The target is a GNAT family acetyltransferase from Tritrichomonadida.

Target sequence: MSAAKDPVSFGPVDKSTVGLLKIIHRELLPVHYTENIYELIKQGQQAKGELAFYNNDTAVGEICYRLEDVDGVKKLYIMTLGVLTTYQRMGIATKLVNHALENANDATEVYLHVHVENEKAMKFYEKLGFKKGDLIEKYYKSLENGNAYVFSRPIKVE

Starting binder sequence: MTEYEKAAELINDLYAHPERWSEDEAGDLWLRIARALNDVPRDSPEGRFLQRARLAVQKFLQKNFGADFGSAQ

Folding the sequences together gives this model.
């Protein structure tokens, strides 16, 4: 806990910051997104991103998410979440998830996929109230073991 | 050689010869500095140097390759 000030700040992914998102993804993600996906996030309409910054300067973490309408049920999907190792255990990932939830509009559920071997992420999301659901075989098609669990949590709409 | 020493050599090379650095190399350096910060206290002289350098590399990427570097166009 910072007594004087929080050194971490947040700002949107947009045309001025999408390059930073791509570099962080290079470090943190097991798979590559296409340029089309980054264009959607850059525009901030159907997919959105938020960056965390240390000392209002360099990017240290990200969350990307989208709003979905599945048969009239509105859901928030977390596409990616990551914080560079040096800046972990400062509550940044939790704050990034909370930012996405604050932008969930009328979505009643948040969900994501977690690789079956990523126990750290599973514990993180369980601490935030997510529950492990179905196993999706070969969800990550580019990985030899691409199996993932669906993790989900209700969102309080009020 | 420590991760700090490896990063410092590359940082100094970028400062001295910025025209030799590609977008991919500068992006890799930006990430290498972040990893080197794992090995030093953030408030140490080394930590402050790495943090300032990481910002400089970020600005270099934006100035020379645009804010949307790595995209077509």
């Amino acid at each position: 806990m910072s007594a004087a000030k929080d050194p971490v700040s947040f700002g949107p992914v947009d045309k001025s910051t999408v390059g930073l998102l791509k570099i962080i993804h290079r470090e943190l993600l097991p798979v590559h997104y296409t340029e089309n996906i980054y264009e959607l996030i850059k525009q901030g309409q159907q997919a959105k991103g938020e960056l965390a910054f240390y000392n209002n300067d360099t990017a240290v973490g990200e969350i990307c998410y989208r709003l979905e309408d599945v048969d009239g049920v509105k859901k928030l999907y977390i596409m990616t979440l990551g914080v560079l190792t040096t800046y972990q255990r400062m509550g940044i990932a939790t704050k990034l998830v909370n930012h996405a939830l604050e932008n969930a509009n009328d979505a009643t559920e948040v969900y994501l996929h977690v690789h079956v071997e990523n126990e750290k992420a599973m514990k993180f999301y369980e601490k935030l109230g997510f529950k492990k659901g179905d196993l999706i075989e070969k969800y990550y098609k580019s990985l030899e073991n691409g199996n993932a669990y669906v993790f989900s949590r209700p969102i309080k709409v009020e | 050689m420590t991760e700090y020493e490896k990063a410092a050599e590359l940082i100094n090379d970028l400062y001295a010869h910025p025209e030799r650095w590609s977008e991919d190399e500068a992006g890799d350096l930006w990430l290498r500095i972040a990893r080197a910060l794992n090995d030093v206290p953030r408030d140490s002289p080394e930590g402050r140097f790495l943090q300032r350098a990481r910002l400089a590399v970020q600005k270099f990427l934006q100035k020379n390759f645009g804010a949307d570097f790595g995209s077509a166009q």

All structures and binding outcomes here are computational predictions, not measurements.

Problem: How does Q58E/D68P, which alters the binder's third helix and the loop after it, compare with the starting sequence?

Solution: The mutant is predicted to bind more weakly. Binder Q58 rests against target L20 and T58 and hydrogen-bonds to the target backbone at D57, while binder D68 forms a salt bridge with target K42. Glutamate lacks glutamine's hydrogen-bond donor and proline has no charge, so either mutation could be responsible. The mutant has no reliable pose, and the starting sequence remains the parent.

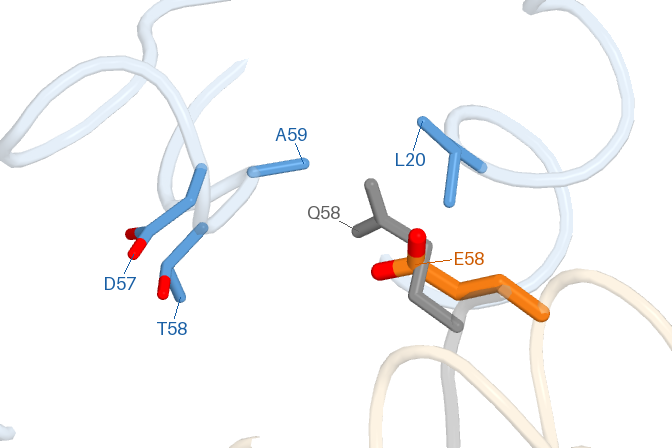
Q58E near target L20, D57, T58 and A59, with the old side chain gray, the new one orange and target residues blue. Throughout, dashed lines are the polar contacts of just the one model drawn; only those that persist from model to model count as bonds in the text.

Problem: What does the single loop mutation D68L do?

Solution: It is expected to reduce affinity. Leucine removes a negative charge close to target E39, but also gives up the salt bridge to target K42. No dependable pose emerges, though the result suggests that the attraction outweighs the repulsion.

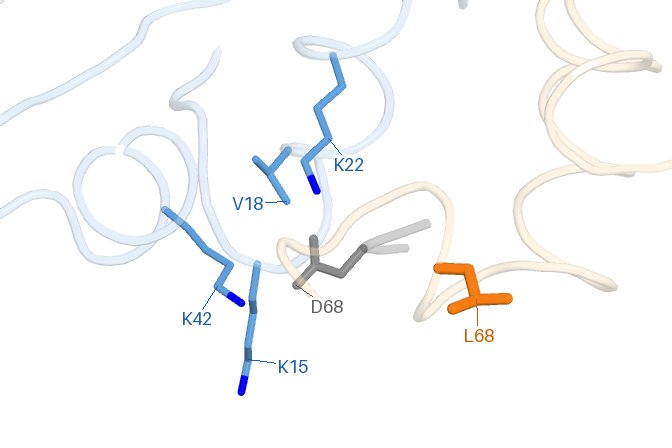
D68L, overlaid on the parent's pose, near target K15, V18, K22 and K42.

Problem: How does R42A, in the loop between the binder's second and third helices, fare?

Solution: This mutant is inferior by the score. The arginine lies against target Y54 and hydrogen-bonds to the backbone of target T86. Alanine's methyl group can supply neither that reach nor that bond, which may be why the model cannot place the mutant with confidence.

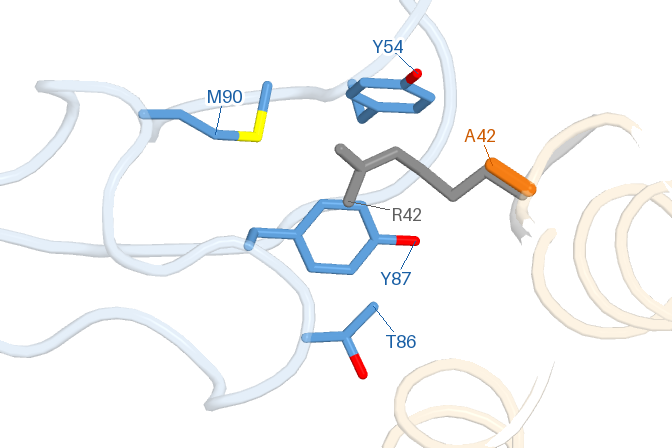
R42A, overlaid on the parent's pose, near target Y54, T86, Y87 and M90.

Problem: What follows from L55N in the third helix together with A67P in the C-terminal loop?

Solution: L55N/A67P is predicted to improve binding and becomes the parent sequence. Binder N55 only grazes target D57 and T58, where leucine made firm contact. Binder P67 keeps alanine's contacts with target K15 and S16 and its backbone hydrogen bond to target G19.

Elsewhere, binder W30 trades target L20 for L84, binder L31 reaches target R26, and binder Q51 hydrogen-bonds to target Y87. Hydrogen bonds from binder R54 to target T58 and from binder Q62 to the target's S16 backbone disappear. Proline may stiffen the loop, and asparagine may suit an acidic neighbor better than leucine does, but the two contributions cannot be separated.

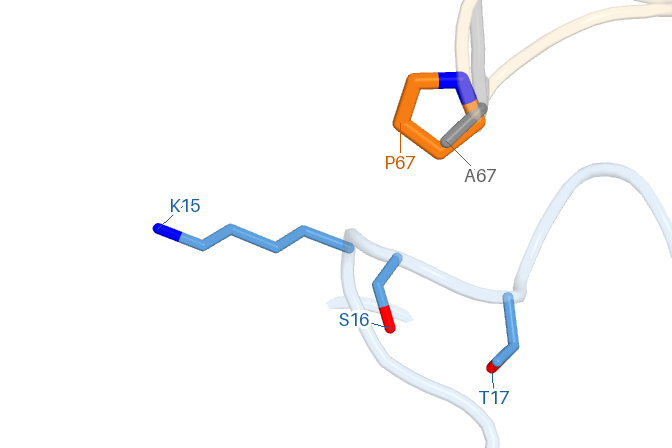
A67P beside target K15, S16 and T17.

Problem: What happens with an aromatic ring at binder position 42, as in R42Y?

Solution: The mutant is predicted to bind far more weakly, and its pose is uncertain. In the parent sequence, R42 packs against target Y54 and Y87 and hydrogen-bonds to both Y54 and the T86 backbone. Tyrosine is large but stiffer and uncharged. Since alanine also does poorly, the site probably depends on arginine's flexible reach and multiple donors.

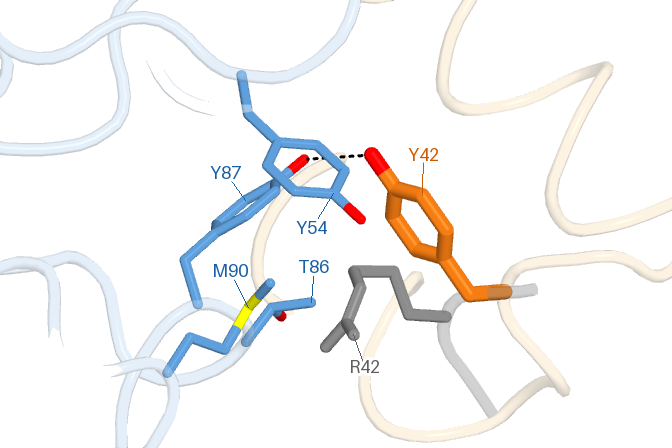
R42Y near target Y54, T86, Y87 and M90.

Problem: What is the effect of A72R, near the binder's C terminus?

Solution: Predicted binding is essentially unchanged, and the parent sequence stays. Binder A72 touches target E35 and hydrogen-bonds to it through the backbone. Arginine could in principle pair with that glutamate, yet it makes no lasting contact, perhaps because the chain end is mobile.

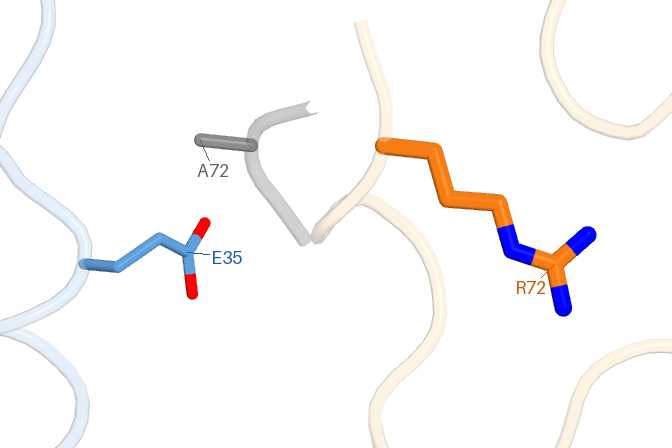
A72R beside target E35.

Problem: How does proline behave in the loop between helices, in R42P?

Solution: It is predicted to impair binding, and no trustworthy pose is found. Proline restricts the backbone and has no side-chain donor for target Y54 or T86. As with alanine and tyrosine, losing arginine's network of contacts is the likely cost.

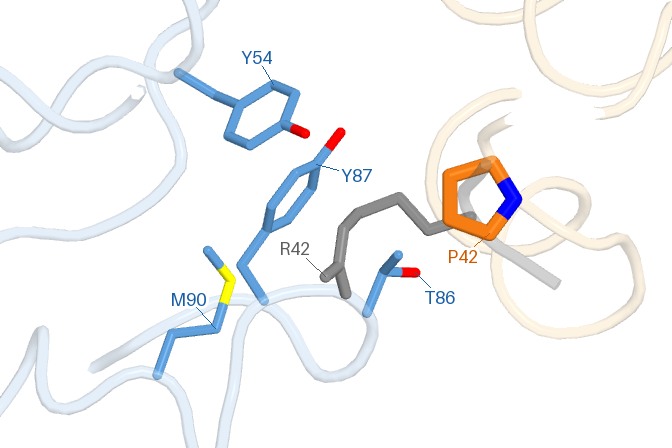
R42P near target Y54, T86, Y87 and M90.

Problem: What does S71N change in the C-terminal loop?

Solution: The mutant is about level with the parent sequence by the score and is not adopted. Serine hydrogen-bonds to target K22, whereas asparagine merely brushes target K22 and E35. That bond apparently contributes little, as is common for exposed polar contacts that compete with water.

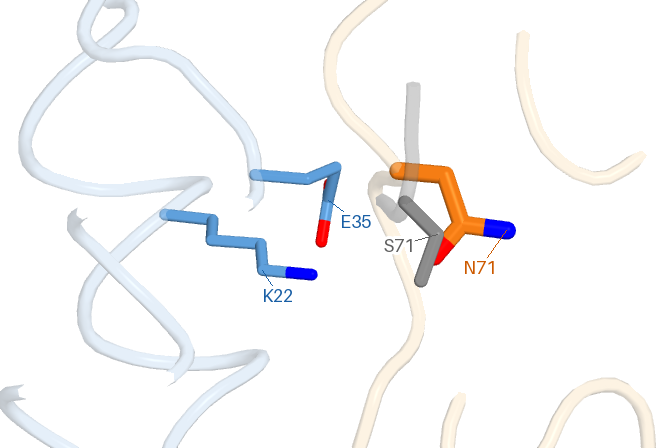
S71N near target K22 and E35.

Problem: How does the larger ring of F69W fare in the same loop?

Solution: It is expected to reduce affinity sharply. Binder F69 sits on a hydrophobic helical surface formed by target G19, L20 and I23, where glycine's lack of a side chain lets a ring approach closely. Tryptophan may be too bulky for that fit, although without a reliable pose no clash can be confirmed.

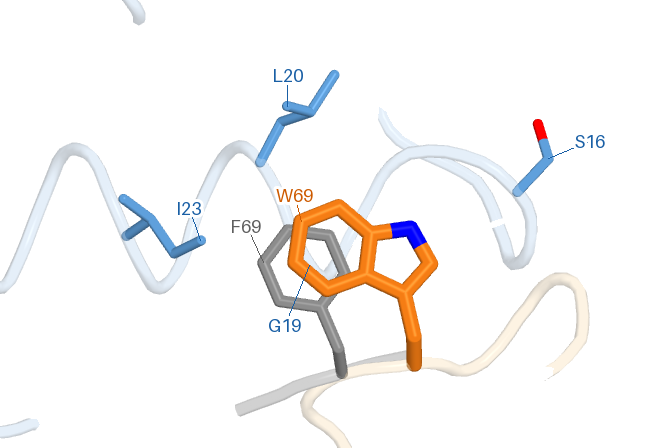
F69W near target S16, G19, L20 and I23.

Problem: What comes of D28W, in the binder's second helix?

Solution: The mutant is predicted to bind more weakly. The aspartate forms a salt bridge with target R26. Tryptophan can stack against arginine, but the model finds no convincing pose, and the lost charge pairing is a plausible cause.

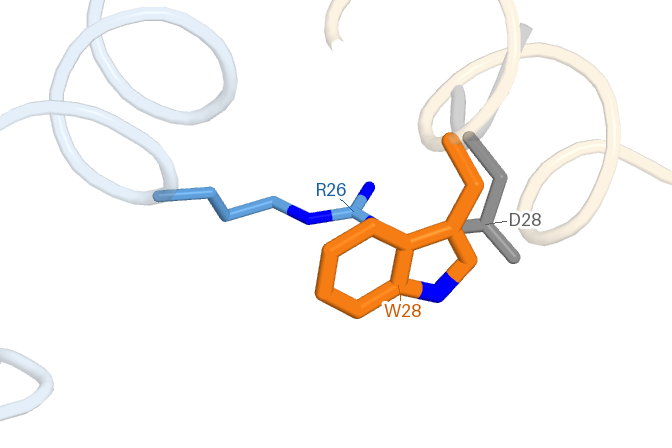
D28W beside target R26.

Problem: How does L37A/D43P, spanning the second helix and the following loop, compare with the parent sequence?

Solution: It is markedly inferior by the score, with no well-defined pose. Binder L37 packs against target T86, while binder D43 has only a glancing contact with target Y54. Alanine could leave a gap, and proline could distort the loop that presents binder R42. Neither can be blamed alone.

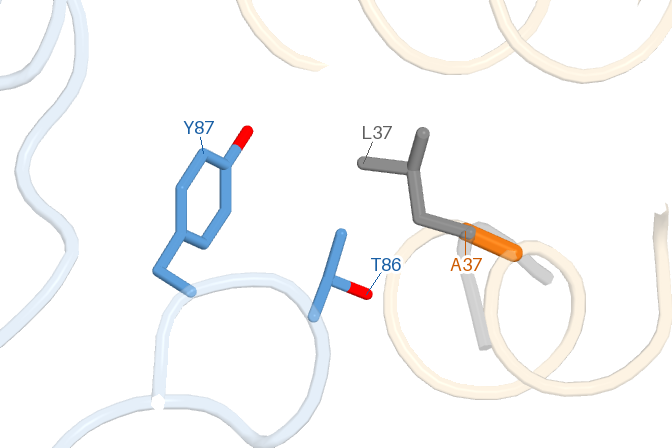
L37A near target T86 and Y87.

Problem: What does reversing a charge in the third helix, with R54D, do?

Solution: It is predicted to impair binding severely. Binder R54 lies along target T58 and hydrogen-bonds to the backbone of target A59. Aspartate is short, cannot donate that bond and is costly to shield from water near the hydrophobic target L84. These explanations are tentative, since the mutant's placement is unresolved.

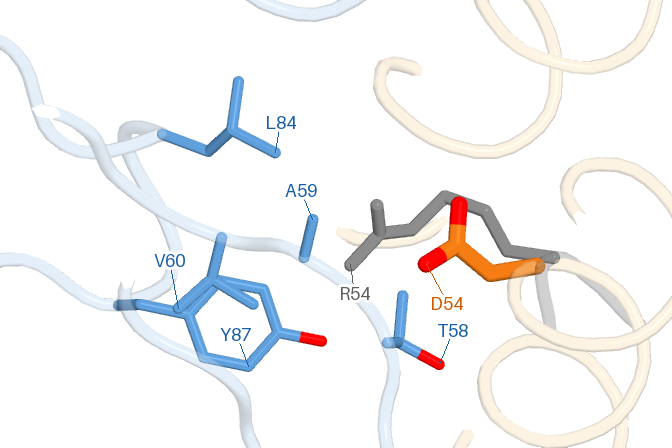
R54D, overlaid on the parent's pose, near target T58, A59, V60, L84 and Y87.

Problem: How does N55H, one residue along that helix, fare?

Solution: The mutant is inferior by the score. Like asparagine, histidine makes only marginal contact with target D57 and T58, so the local contacts do not explain the result. Farther away, binder W30 gains a hydrogen bond to target T58 but leaves L84, binder L31 leaves target R26, and binder Q51 loses its bond to target Y87. The ring may shift how the helices settle on the target.

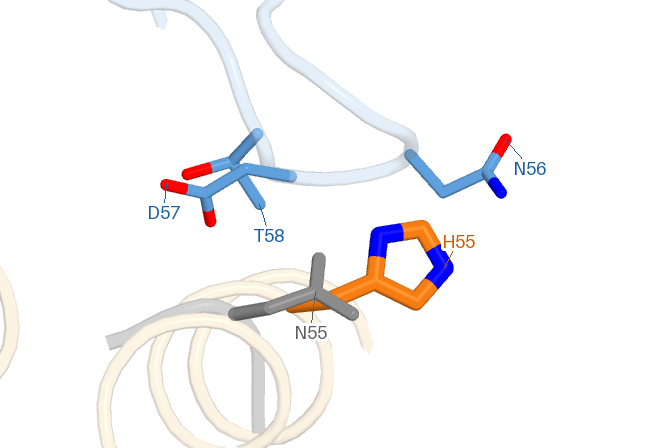
N55H near target N56, D57 and T58.

Problem: What happens with an uncharged side chain at binder position 54, in R54M?

Solution: R54M is expected to enhance affinity greatly and becomes the parent sequence. Methionine gives up the hydrogen bond to the target's A59 backbone, keeps the contact with target T58 and adds packing against target Y87. Taken with R54D, this suggests that the site prefers a long nonpolar side chain to either charge.

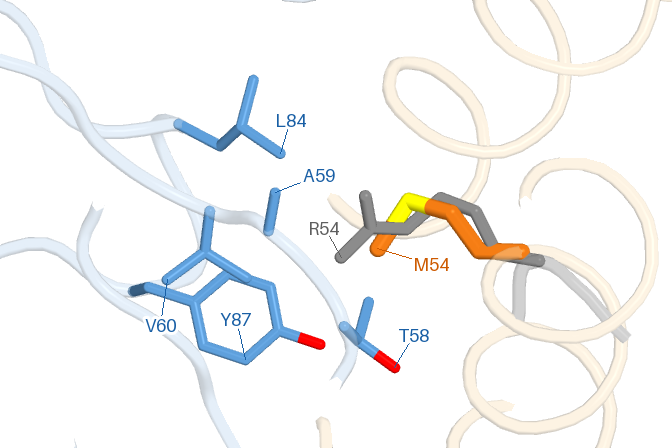
R54M near target T58, A59, V60, L84 and Y87.

Problem: What does shortening an amide side chain in the third helix, with Q62N, do?

Solution: The mutant is predicted to bind more weakly. In the current parent sequence, Q62 hydrogen-bonds to the backbone of target S16 and touches target L20. Asparagine holds neither contact, presumably because one fewer methylene leaves its amide out of range.

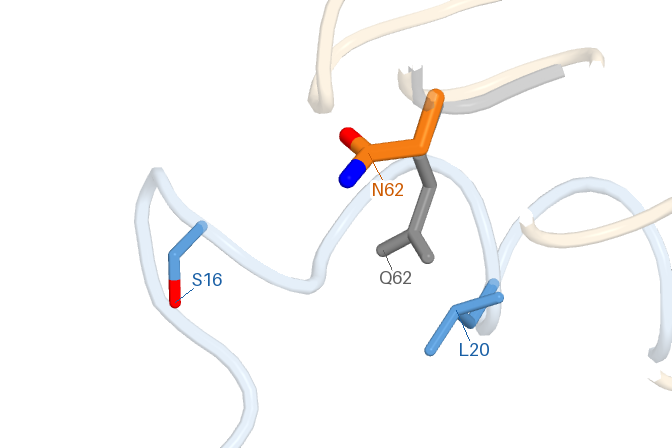
Q62N near target S16 and L20.

Problem: What is the result of G27I, in the second helix?

Solution: This mutant is far superior by the score and is carried forward as the parent sequence. Glycine scarcely reaches target I23 and R26, whereas isoleucine packs against both. Binder R42 also gains packing with target T86, and binder A72 a backbone hydrogen bond to target E35. Isoleucine probably fills an empty space, and replacing glycine may also steady the helix.

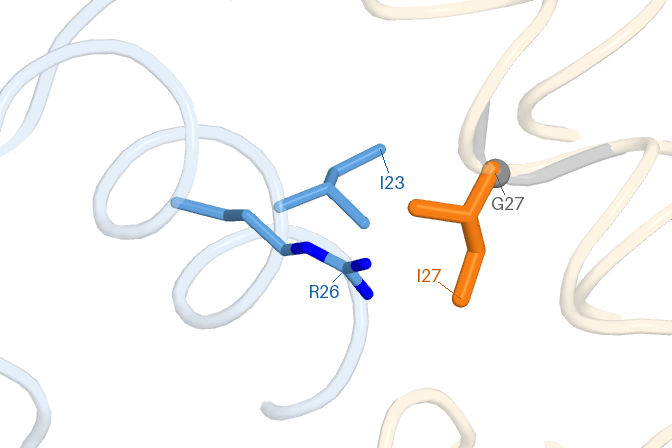
G27I beside target I23 and R26.

Problem: How does methionine fare at position 58 of the third helix, in Q58M?

Solution: It is predicted to impair binding substantially. Binder Q58 now touches target L20 and hydrogen-bonds to the backbone of target A59. Methionine retains L20 and adds contact with target T58, but loses the bond. The target backbone seems to need a polar partner here, most likely a donor, which the glutamate in Q58E/D68P also lacks.

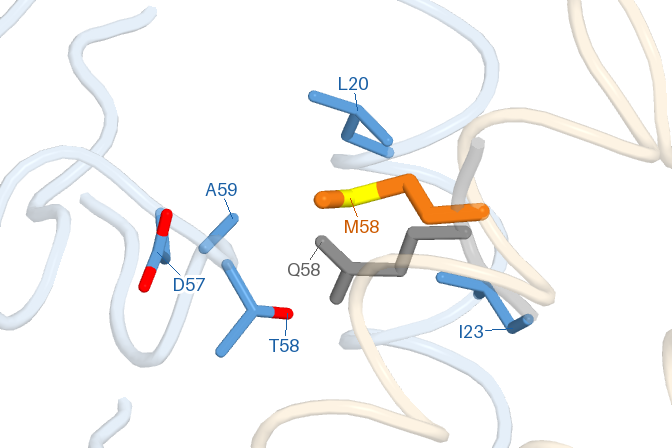
Q58M near target L20, I23, D57, T58 and A59.

Problem: What follows from L31Y in the second helix combined with L61G in the third?

Solution: L31Y/L61G is predicted to bind much more weakly, so the parent sequence stands. Tyrosine keeps leucine's packing against target R26 and E27, adds target I23 and hydrogen-bonds to R26. Glycine loses binder L61's faint contact with target I23. Binder Q58 gains a bond to the target's D57 backbone, while binder D68 moves away from target V18, E35 and E39. These contacts do not readily explain so large a drop. Glycine may destabilize the helix, or tyrosine may crowd the interface, but neither mutation is tested alone.

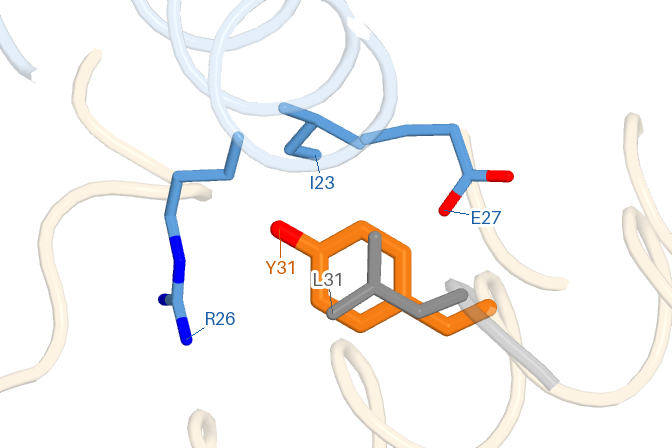
L31Y near target I23, R26 and E27.

The best design carries G27I/R54M/L55N/A67P. It is far superior to the starting sequence by the score, and its interface is modelled with confidence.

Final binder sequence: MTEYEKAAELINDLYAHPERWSEDEAIDLWLRIARALNDVPRDSPEGRFLQRAMNAVQKFLQKNFGPDFGSAQ

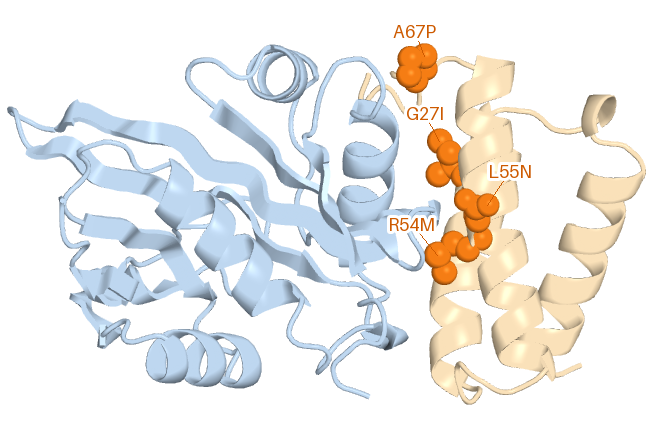
The final complex, with the target pale blue, the binder pale orange and side chains that differ from the start as orange spheres.

The predictions favor nonpolar packing on two parts of this target. Around target G19, L20, I23, I24 and R26, the binder uses I27, W30, L31 and F69. Around target T58, L84, T86 and Y87, it uses M54 and L37, with W30 spanning both areas. Isoleucine at 27 and methionine at 54 give the clearest predicted gains.

They also favor polar side chains with the right reach: binder R42 for target Y54 and the T86 backbone, and binder Q58 and Q62 for the target backbone at A59 and S16. Aspartate is preferred at binder 28, near target R26, and at binder 68, which pairs with target K22 and K42. Binder N55, which hydrogen-bonds to target D57 in the final model, and P67 are supported as a pair, while positions 71 and 72 tolerate the mutations tried.

The predictions argue against replacing binder R42, putting a charge at 54, enlarging the ring at 69, using histidine at 55, shortening Q62, or trading the polar groups at 28, 58 and 68 for hydrophobic bulk.